# A Walk Through Mutations in a Minibinder for a Response Regulator

The target is a response regulator transcription factor from a bacterium of the genus Terasakiella.

Target sequence: MIRPRILIVEDTQSIRMMAASIVETLGGKVVGVANDGIEAEEKFLKHKPDLTLLDIEMPNRNGIDTLSTLLNIQGDAKIVMLTAVGDISVAERCIRLGACGYLMKDFQSPEFKDGLKQLLDTA

Starting design, a minibinder: MTPEERRKLRREMRQEIREELIETFERMLRYYPKVAAAEEAGELEELGKQDPELDPDSQEFYMDQFGGRTPEELLKEFLEALDENASPD

Predicted structure:
């Protein structure tokens, strides 16, 4: 069984490591990490991931711009937004722009792990 | 779910994430030196044939995670991840 190949786009190093650890435990394969939208584009082209976890809030280039860039490269790309509490309206806007879902960045919640597992299983 | 049941589940998940972080860091320390040496020698393809844990995707992950960082910087990042996971909030 081939593990789904995952790109993680997140500017905070500790959050990236936590997300990568959870993805690996749930049966995904982290094939790349990126800390901003420019690196995300580069890694997306290089790795051609099955699923991309994309933080909405990045200081230099926001996740909406990055979402648009990646969807322009591959219109059916599977991109899941990582969102903080209070950004749900922005996440819903990302869905209308073509993201396939969003997850709250609460790694200790059962909803995060269950939601991520479902996304990995359908990737 | 009651609030008590939810608090218990969150504690259990914190412990699971802690174990997962430790395993991830141990894999990074074990495998990155092999990947870096093979890259320098032009032997990445052979490395992947010799060790199933070092397939091409794993090689890229280790290079991404270690690229431009010292062992001390990576340890600091790992300790920060453990610390953030220990927070009940």
């Amino acid at each position: 069984m081939i593990r789904p190949r995952i790109l993680i786009v997140e500017d905070t190093q500790s959050i990236r490591m936590m997300a990568a650890s959870i993805v690996e435990t749930l049966g995904g394969k982290v094939v790349g990490v990126a800390n901003d939208g420019i690196e995300a584009e580069e890694k997306f082209l290089k790795h051609k991931p099955d699923l991309t976890l994309l933080d909405i809030e990045m200081p230099n280039r926001n996740g909406i711009d990055t979402l648009s860039t990646l969807l322009n490269i591959q219109g059916d790309a599977k991109i899941v937004m990582l969102t903080a509490v209070g950004d749900i309206s922005v996440a819903e806007r990302c869905i209308r722009l073509g993201a396939c879902g969003y997850l709250m960045k609460d790694f200790q919640s059962p909803e995060f792990k269950d939601g991520l597992k479902q996304l990995l299983d359908t990737a | 779910m009651t609030p008590e049941e939810r608090r218990k589940l969150r504690r259990e998940m914190r412990q699971e994430i802690r174990e997962e972080l430790i395993e991830t860091f141990e894999r990074m320390l074990r495998y990155y030196p092999k990947v870096a040496a093979a890259e320098e020698a032009g032997e990445l393809e052979e490395l992947g044939k010799q060790d199933p844990e070092l397939d091409p995707d794993s090689q890229e992950f280790y290079m991404d995670q270690f690229g431009g960082r010292t062992p001390e910087e990576l340890l600091k990042e790992f300790l920060e991840a453990l610390d953030e996971n220990a927070s009940p909030d």

Every structure and every outcome here is computed, not measured: a trial's result reflects how a structure prediction model scores the interface of that variant.

## Trial 1: N85->H

Binder residue N85 sits in helix 4, where its backbone hydrogen-bonds to Q108 in a target loop. The mutation replaces a small polar side chain with a larger aromatic ring. The variant scores below the starting design, which stays the working design. H85 keeps the backbone hydrogen bond and adds packing against the target's M18 and F107. Elsewhere, though, binder M13 loses S109 and P110, and binder I17 loses I22. Perhaps the larger ring gains its own contacts at the expense of its neighbors'.

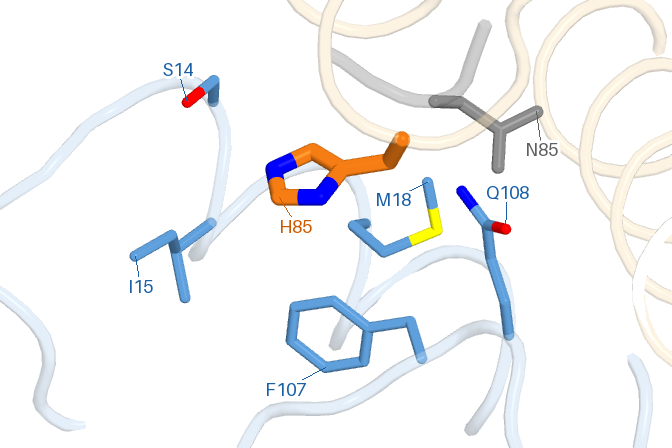
Close-up of N85->H, with the old side chain in gray, the new one in orange and target residues S14, I15, M18, F107 and Q108 in blue. Dashes in these pictures mark polar contacts in a single prediction; the text goes by what most predictions agree on, which may be fewer bonds.

## Trial 2: E19->Q

E19 lies in helix 1 of the binder and has no steady contact with the target. Glutamine is almost the same size but carries no charge. This trial also scores below the working design, and the mutation is dropped. The model gives no trustworthy placement for Q19, and since E19 made no steady contact to lose, the contacts don't explain the result.

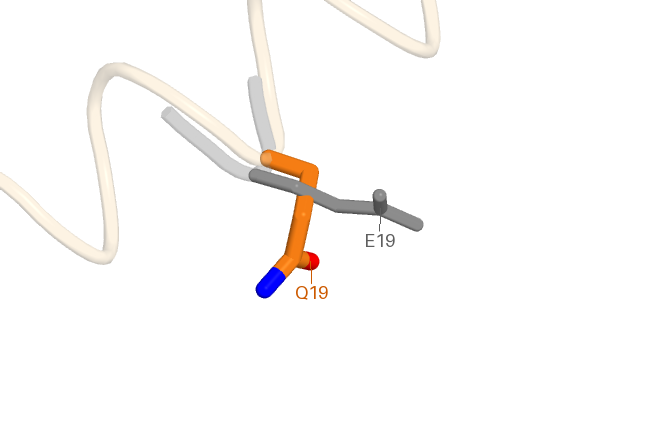
Close-up of E19->Q, where no target residue is close enough to be drawn.

## Trial 3: E19->Q/S58->R/L74->N

The same E19 change now comes with two others. S58, in helix 3, hydrogen-bonds to the target's K29; L74, in helix 4, makes no steady contact. Together the three mutations score below the working design, so none is kept. Yet new contacts do appear: R58 forms a salt bridge with the target's E24 and packs against K29, N74 hydrogen-bonds to Q13, and the backbone of binder Q65 also bonds to Q13. Binder M13 loses S109. One possible cost is that R58 brings a positive charge up to K29, which is also positive, but E19->Q had already scored lower alone, and the trio can't be untangled.

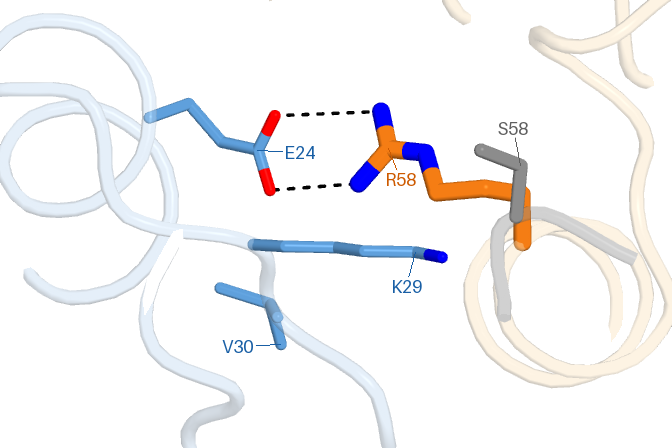
Close-up of S58->R, with target residues E24, K29 and V30.

## Trial 4: L9->A/E60->F/E77->M

L9, in helix 1, packs against the target's P110. E60, in helix 3, forms a salt bridge with K46 and packs on H47. E77, in helix 4, both hydrogen-bonds to and packs on Q13. The mutations trim one greasy side chain and replace two acids with greasy ones. The result scores below the working design, which stands unchanged. None of the three new residues is placed with confidence. Losing E60's negative charge beside K46 may hurt, but this trial can't separate that from the other two changes.

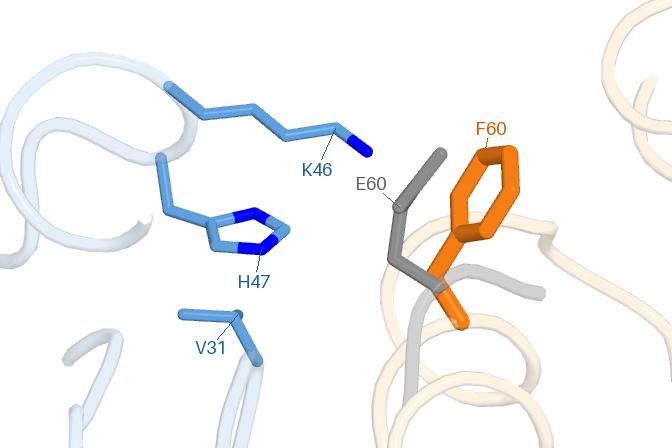
Close-up of E60->F, with the variant laid onto the earlier design's pose and target residues V31, K46 and H47.

## Trial 5: I17->V

I17 is a greasy residue in helix 1 that packs against the target's M18, I22, F107 and Q108. Valine is also greasy but slightly smaller. The variant scores below the working design, and I17 is retained. V17 only grazes I22 and F107, and the backbone hydrogen bond from binder S87 to Q108 disappears. The likely reason is size: the shorter side chain fills less of the space between these residues.

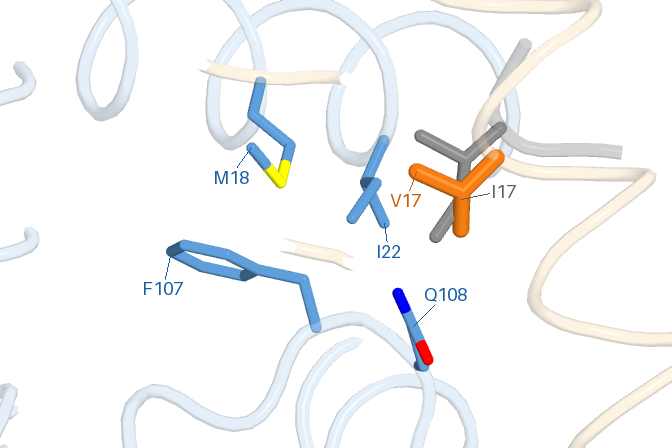
Close-up of I17->V, with target residues M18, I22, F107 and Q108.

## Trial 6: R27->H

R27, in helix 1, makes only marginal contact with the target's E24. Histidine is shorter and mostly uncharged at neutral pH. The score falls far below that of the working design, so R27 stays. H27 has no reliable predicted position. Losing a positive charge near E24 may contribute, but so slight a contact doesn't account for so large a drop.

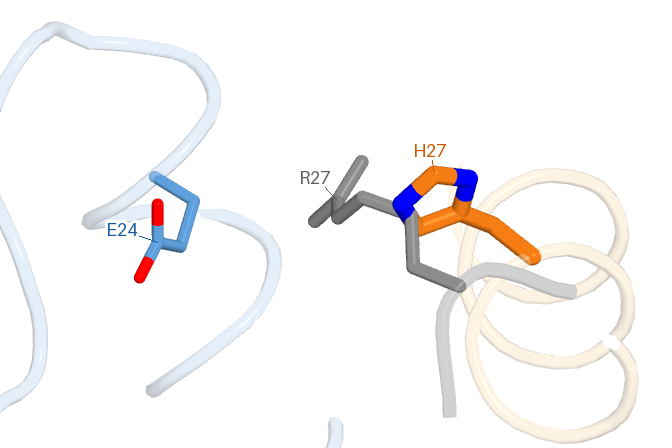
Close-up of R27->H, with target residue E24.

## Trial 7: E16->K

E16, in helix 1, forms a salt bridge with K113, which lies in a target helix. Lysine reverses its charge. Here too the variant scores far below the working design, and the mutation is discarded. The model can't place K16 confidently. The likely reason is charge: two positive side chains repel each other where an opposite pair had attracted.

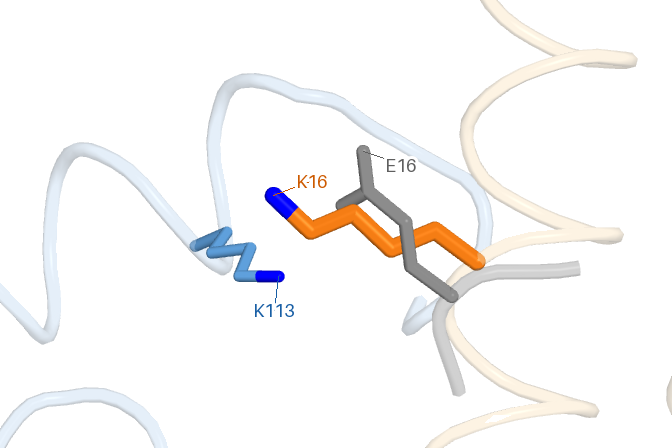
Close-up of E16->K, with target residue K113.

## Trial 8: E16->D

The same position, still paired with K113 in the working design, now receives aspartate, which keeps the negative charge on a shorter side chain. It scores below the working design, though without the large drop seen with lysine, and E16 remains. D16 has no dependable placement either. The right charge alone seems not to be enough; glutamate's extra reach probably matters as well.

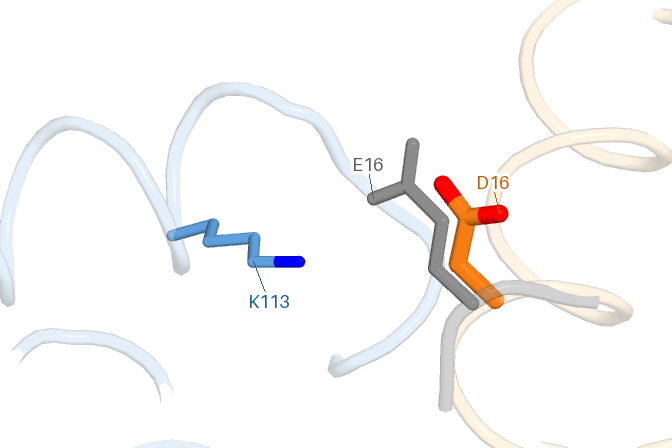
Close-up of E16->D, with target residue K113.

## Trial 9: F78->M

F78, in helix 4, packs its aromatic ring on the target's M17. Methionine is also greasy, but it is flexible and has no ring. The variant scores below the working design, and F78 is kept. M78 still packs on M17 and adds S14, while binder E60 gains a salt bridge with K43 and a hydrogen bond to H47, and the backbone of Q65 bonds to Q13. Against that, I17 loses I22, L21 loses M17, and E60 no longer packs on H47. A flexible chain may be a poorer anchor here than a rigid ring.

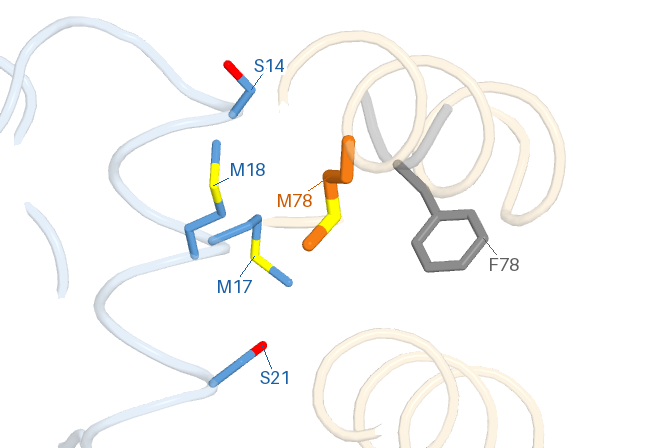
Close-up of F78->M, with target residues S14, M17, M18 and S21.

## Trial 10: R14->G/L21->R/E84->R

R14, in helix 1, packs on the target's Q108. L21, in the same helix, packs on M17 and M18, and E84, in helix 4, hydrogen-bonds to S14. The combination scores below the working design, so all three original residues stay. No new residue settles into a trusted position. Setting a charged arginine against two greasy methionines is a plausible part of the problem, but no single mutation can be blamed.

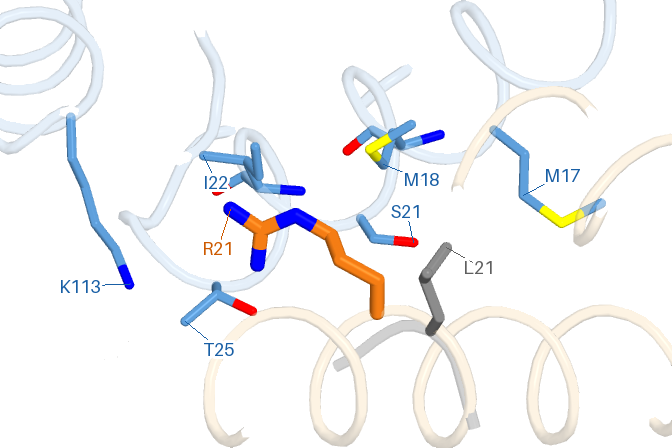
Close-up of L21->R, with the variant laid onto the earlier design's pose and target residues M17, M18, S21, I22, T25 and K113.

## Trial 11: E20->D/L21->F/F78->Y

E20, in helix 1, packs on the target's T25 and forms a salt bridge with K113. L21 packs on M17 and M18, and F78 on M17. These mutations are mild on paper: a shorter acid, a bulkier greasy residue, and a ring with an added hydroxyl. The trio scores far below the working design and is rejected. None of the new side chains is placed confidently. Several small changes of size and polarity may add up, but their shares are unknown.

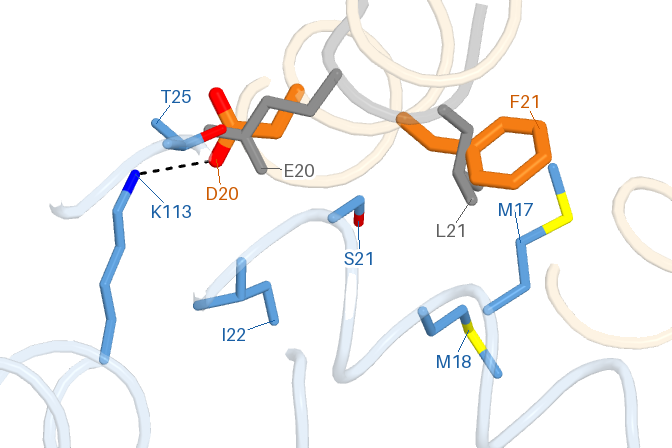
Close-up of E20->D and L21->F, with target residues M17, M18, S21, I22, T25 and K113.

## Trial 12: E77->Y

In the working design, E77 hydrogen-bonds to the target's Q13 and packs against it. Tyrosine brings a bulky ring in place of a slender acid. The variant scores below the working design, and E77 stays. Y77 has no clear predicted position, perhaps because the ring is too large for this spot.

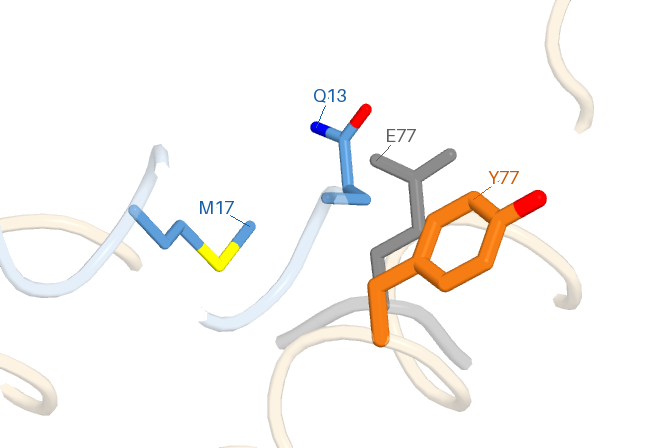
Close-up of E77->Y, with target residues Q13 and M17.

## Trial 13: E60->L

E60 is tested alone here; it bridges to the target's K46 and packs on H47. Leucine is greasy and uncharged. The score drops far below that of the working design, so the acid is kept. L60 can't be placed with confidence. Without a negative charge, the binder has nothing at this position to pair with K46, which probably explains much of the loss.

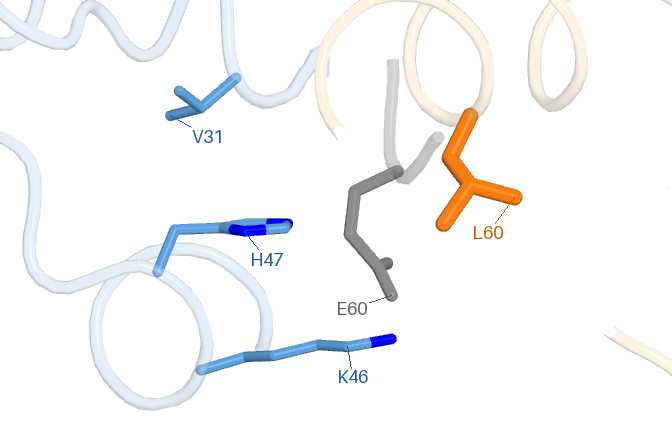
Close-up of E60->L, with the variant laid onto the earlier design's pose and target residues V31, K46 and H47.

## Trial 14: G48->S/Q65->L/N85->H

G48, in helix 2, has no steady target contact. Q65, in helix 3, packs on the target's V33, and N85 is again the helix 4 residue whose backbone bonds to Q108. This trio scores far above the working design and replaces it, so S48, L65 and H85 are carried forward. The whole pose shifts. L65 packs on R16 and M17, and its backbone bonds to Q13; H85 packs on M18; S48 still makes no steady contact. In helix 1, R10 swaps D106 for E111, R14 takes up D106, and I17 reaches P110, while R6 loses E111 and L9 loses P110. Greasy L65 probably suits M17 better than a polar side chain would, but the gain belongs to the trio, and N85->H alone had lowered the score in the earlier pose.

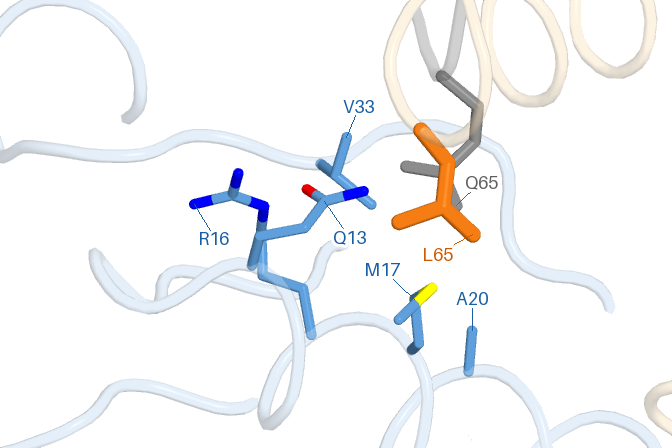
Close-up of Q65->L, with target residues Q13, R16, M17, A20 and V33.

## Trial 15: P33->V

P33 falls in helix 1 and has no steady contact with the target. The variant scores above the working design and becomes the new one, now carrying V33 as well. V33 makes no steady contact either, but binder M28, in the same helix, now packs on the target's A20, S21 and E24. The benefit therefore looks indirect: proline fits poorly within helices, and replacing it may let this one settle differently.

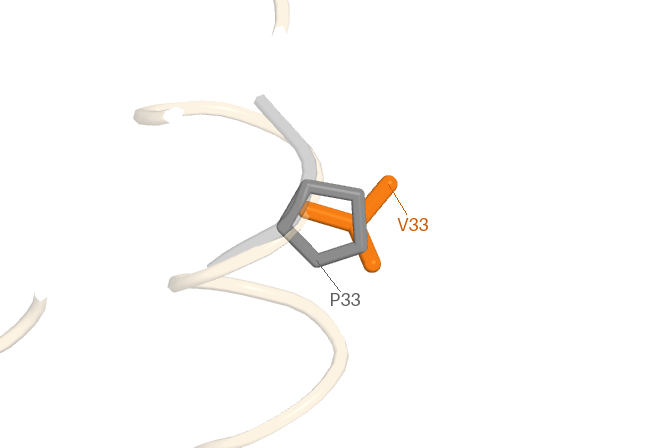
Close-up of P33->V, where no target residue is close enough to be drawn.

## Trial 16: E77->Q

In the shifted pose, E77 packs on the target's M17. Glutamine keeps nearly the same size and loses the charge. The variant scores level with the working design, so E77 is retained. Q77 lightly touches Q13 and M17, and binder E60 loses its salt bridge with K43. The charge at position 77 seems to matter little in this pose.

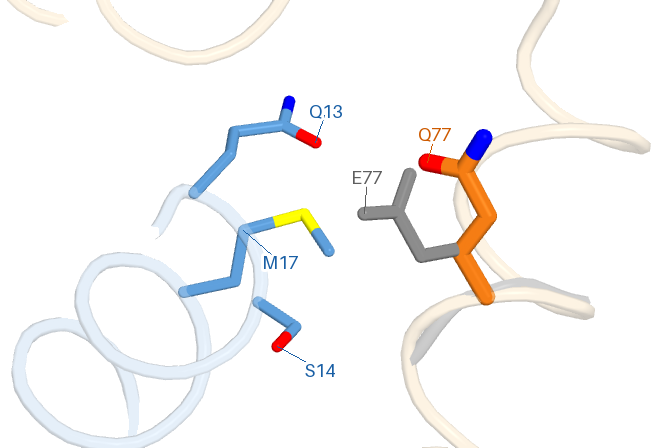
Close-up of E77->Q, with target residues Q13, S14 and M17.

## The best design

The best design is the one from trial 15. It carries G48->S, Q65->L, N85->H and P33->V, and it scores far above the starting design.

Final design: MTPEERRKLRREMRQEIREELIETFERMLRYYVKVAAAEEAGELEELSKQDPELDPDSQEFYMDLFGGRTPEELLKEFLEALDEHASPD

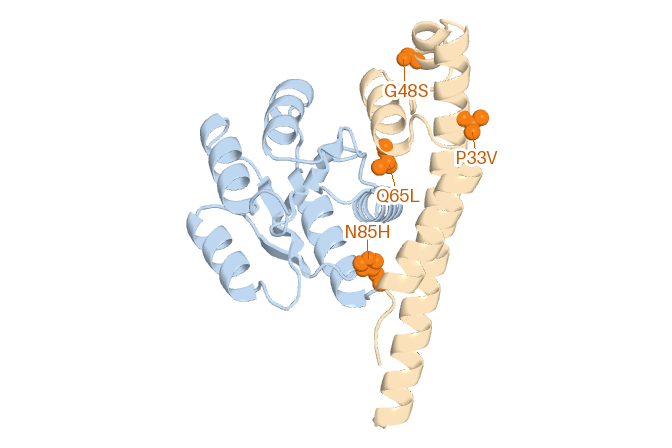
The whole final complex, with the target in pale blue, the binder in pale orange and the side chains that differ from the start as orange spheres.

## What this target wants from a binder

The predictions favor a greasy center ringed by matched charges. On the target, M17, M18, A20 and I22 want greasy partners. In the final model, L21, F25, M28, F61, L65 and F78 fill that role. Size counts too: in the starting pose, trimming I17 lowers the score, as does replacing F78's ring with methionine. At L21, arginine and phenylalanine both appear in losing combinations, which hints at a leucine-sized pocket without proving it.

Around that center, the target's lysines and arginines call for acids. E60 pairs with K43 and K46, D57 with R5, D55 with K29, and E20 with K113. Greasy residues at position 60 score lower, alone or in combination. At position 16, glutamate beats both aspartate and lysine in the starting pose, although it has no predicted contact in the final one. The target's own acids, D106 and E111, are met by R14 and R10.

The things to avoid are a positive charge facing K113, a greasy residue in place of E60, and a bulky ring at position 77, where glutamine does as well as glutamate in the final pose. Residues away from the interface also deserve care: changing E19 lowers the score and changing P33 raises it, though neither makes steady contact with the target. Finally, context matters. H85 is unfavorable alone in the first pose yet part of the trio that brings the largest predicted gain, so a mutation that scores poorly once may merit another trial when the pose changes.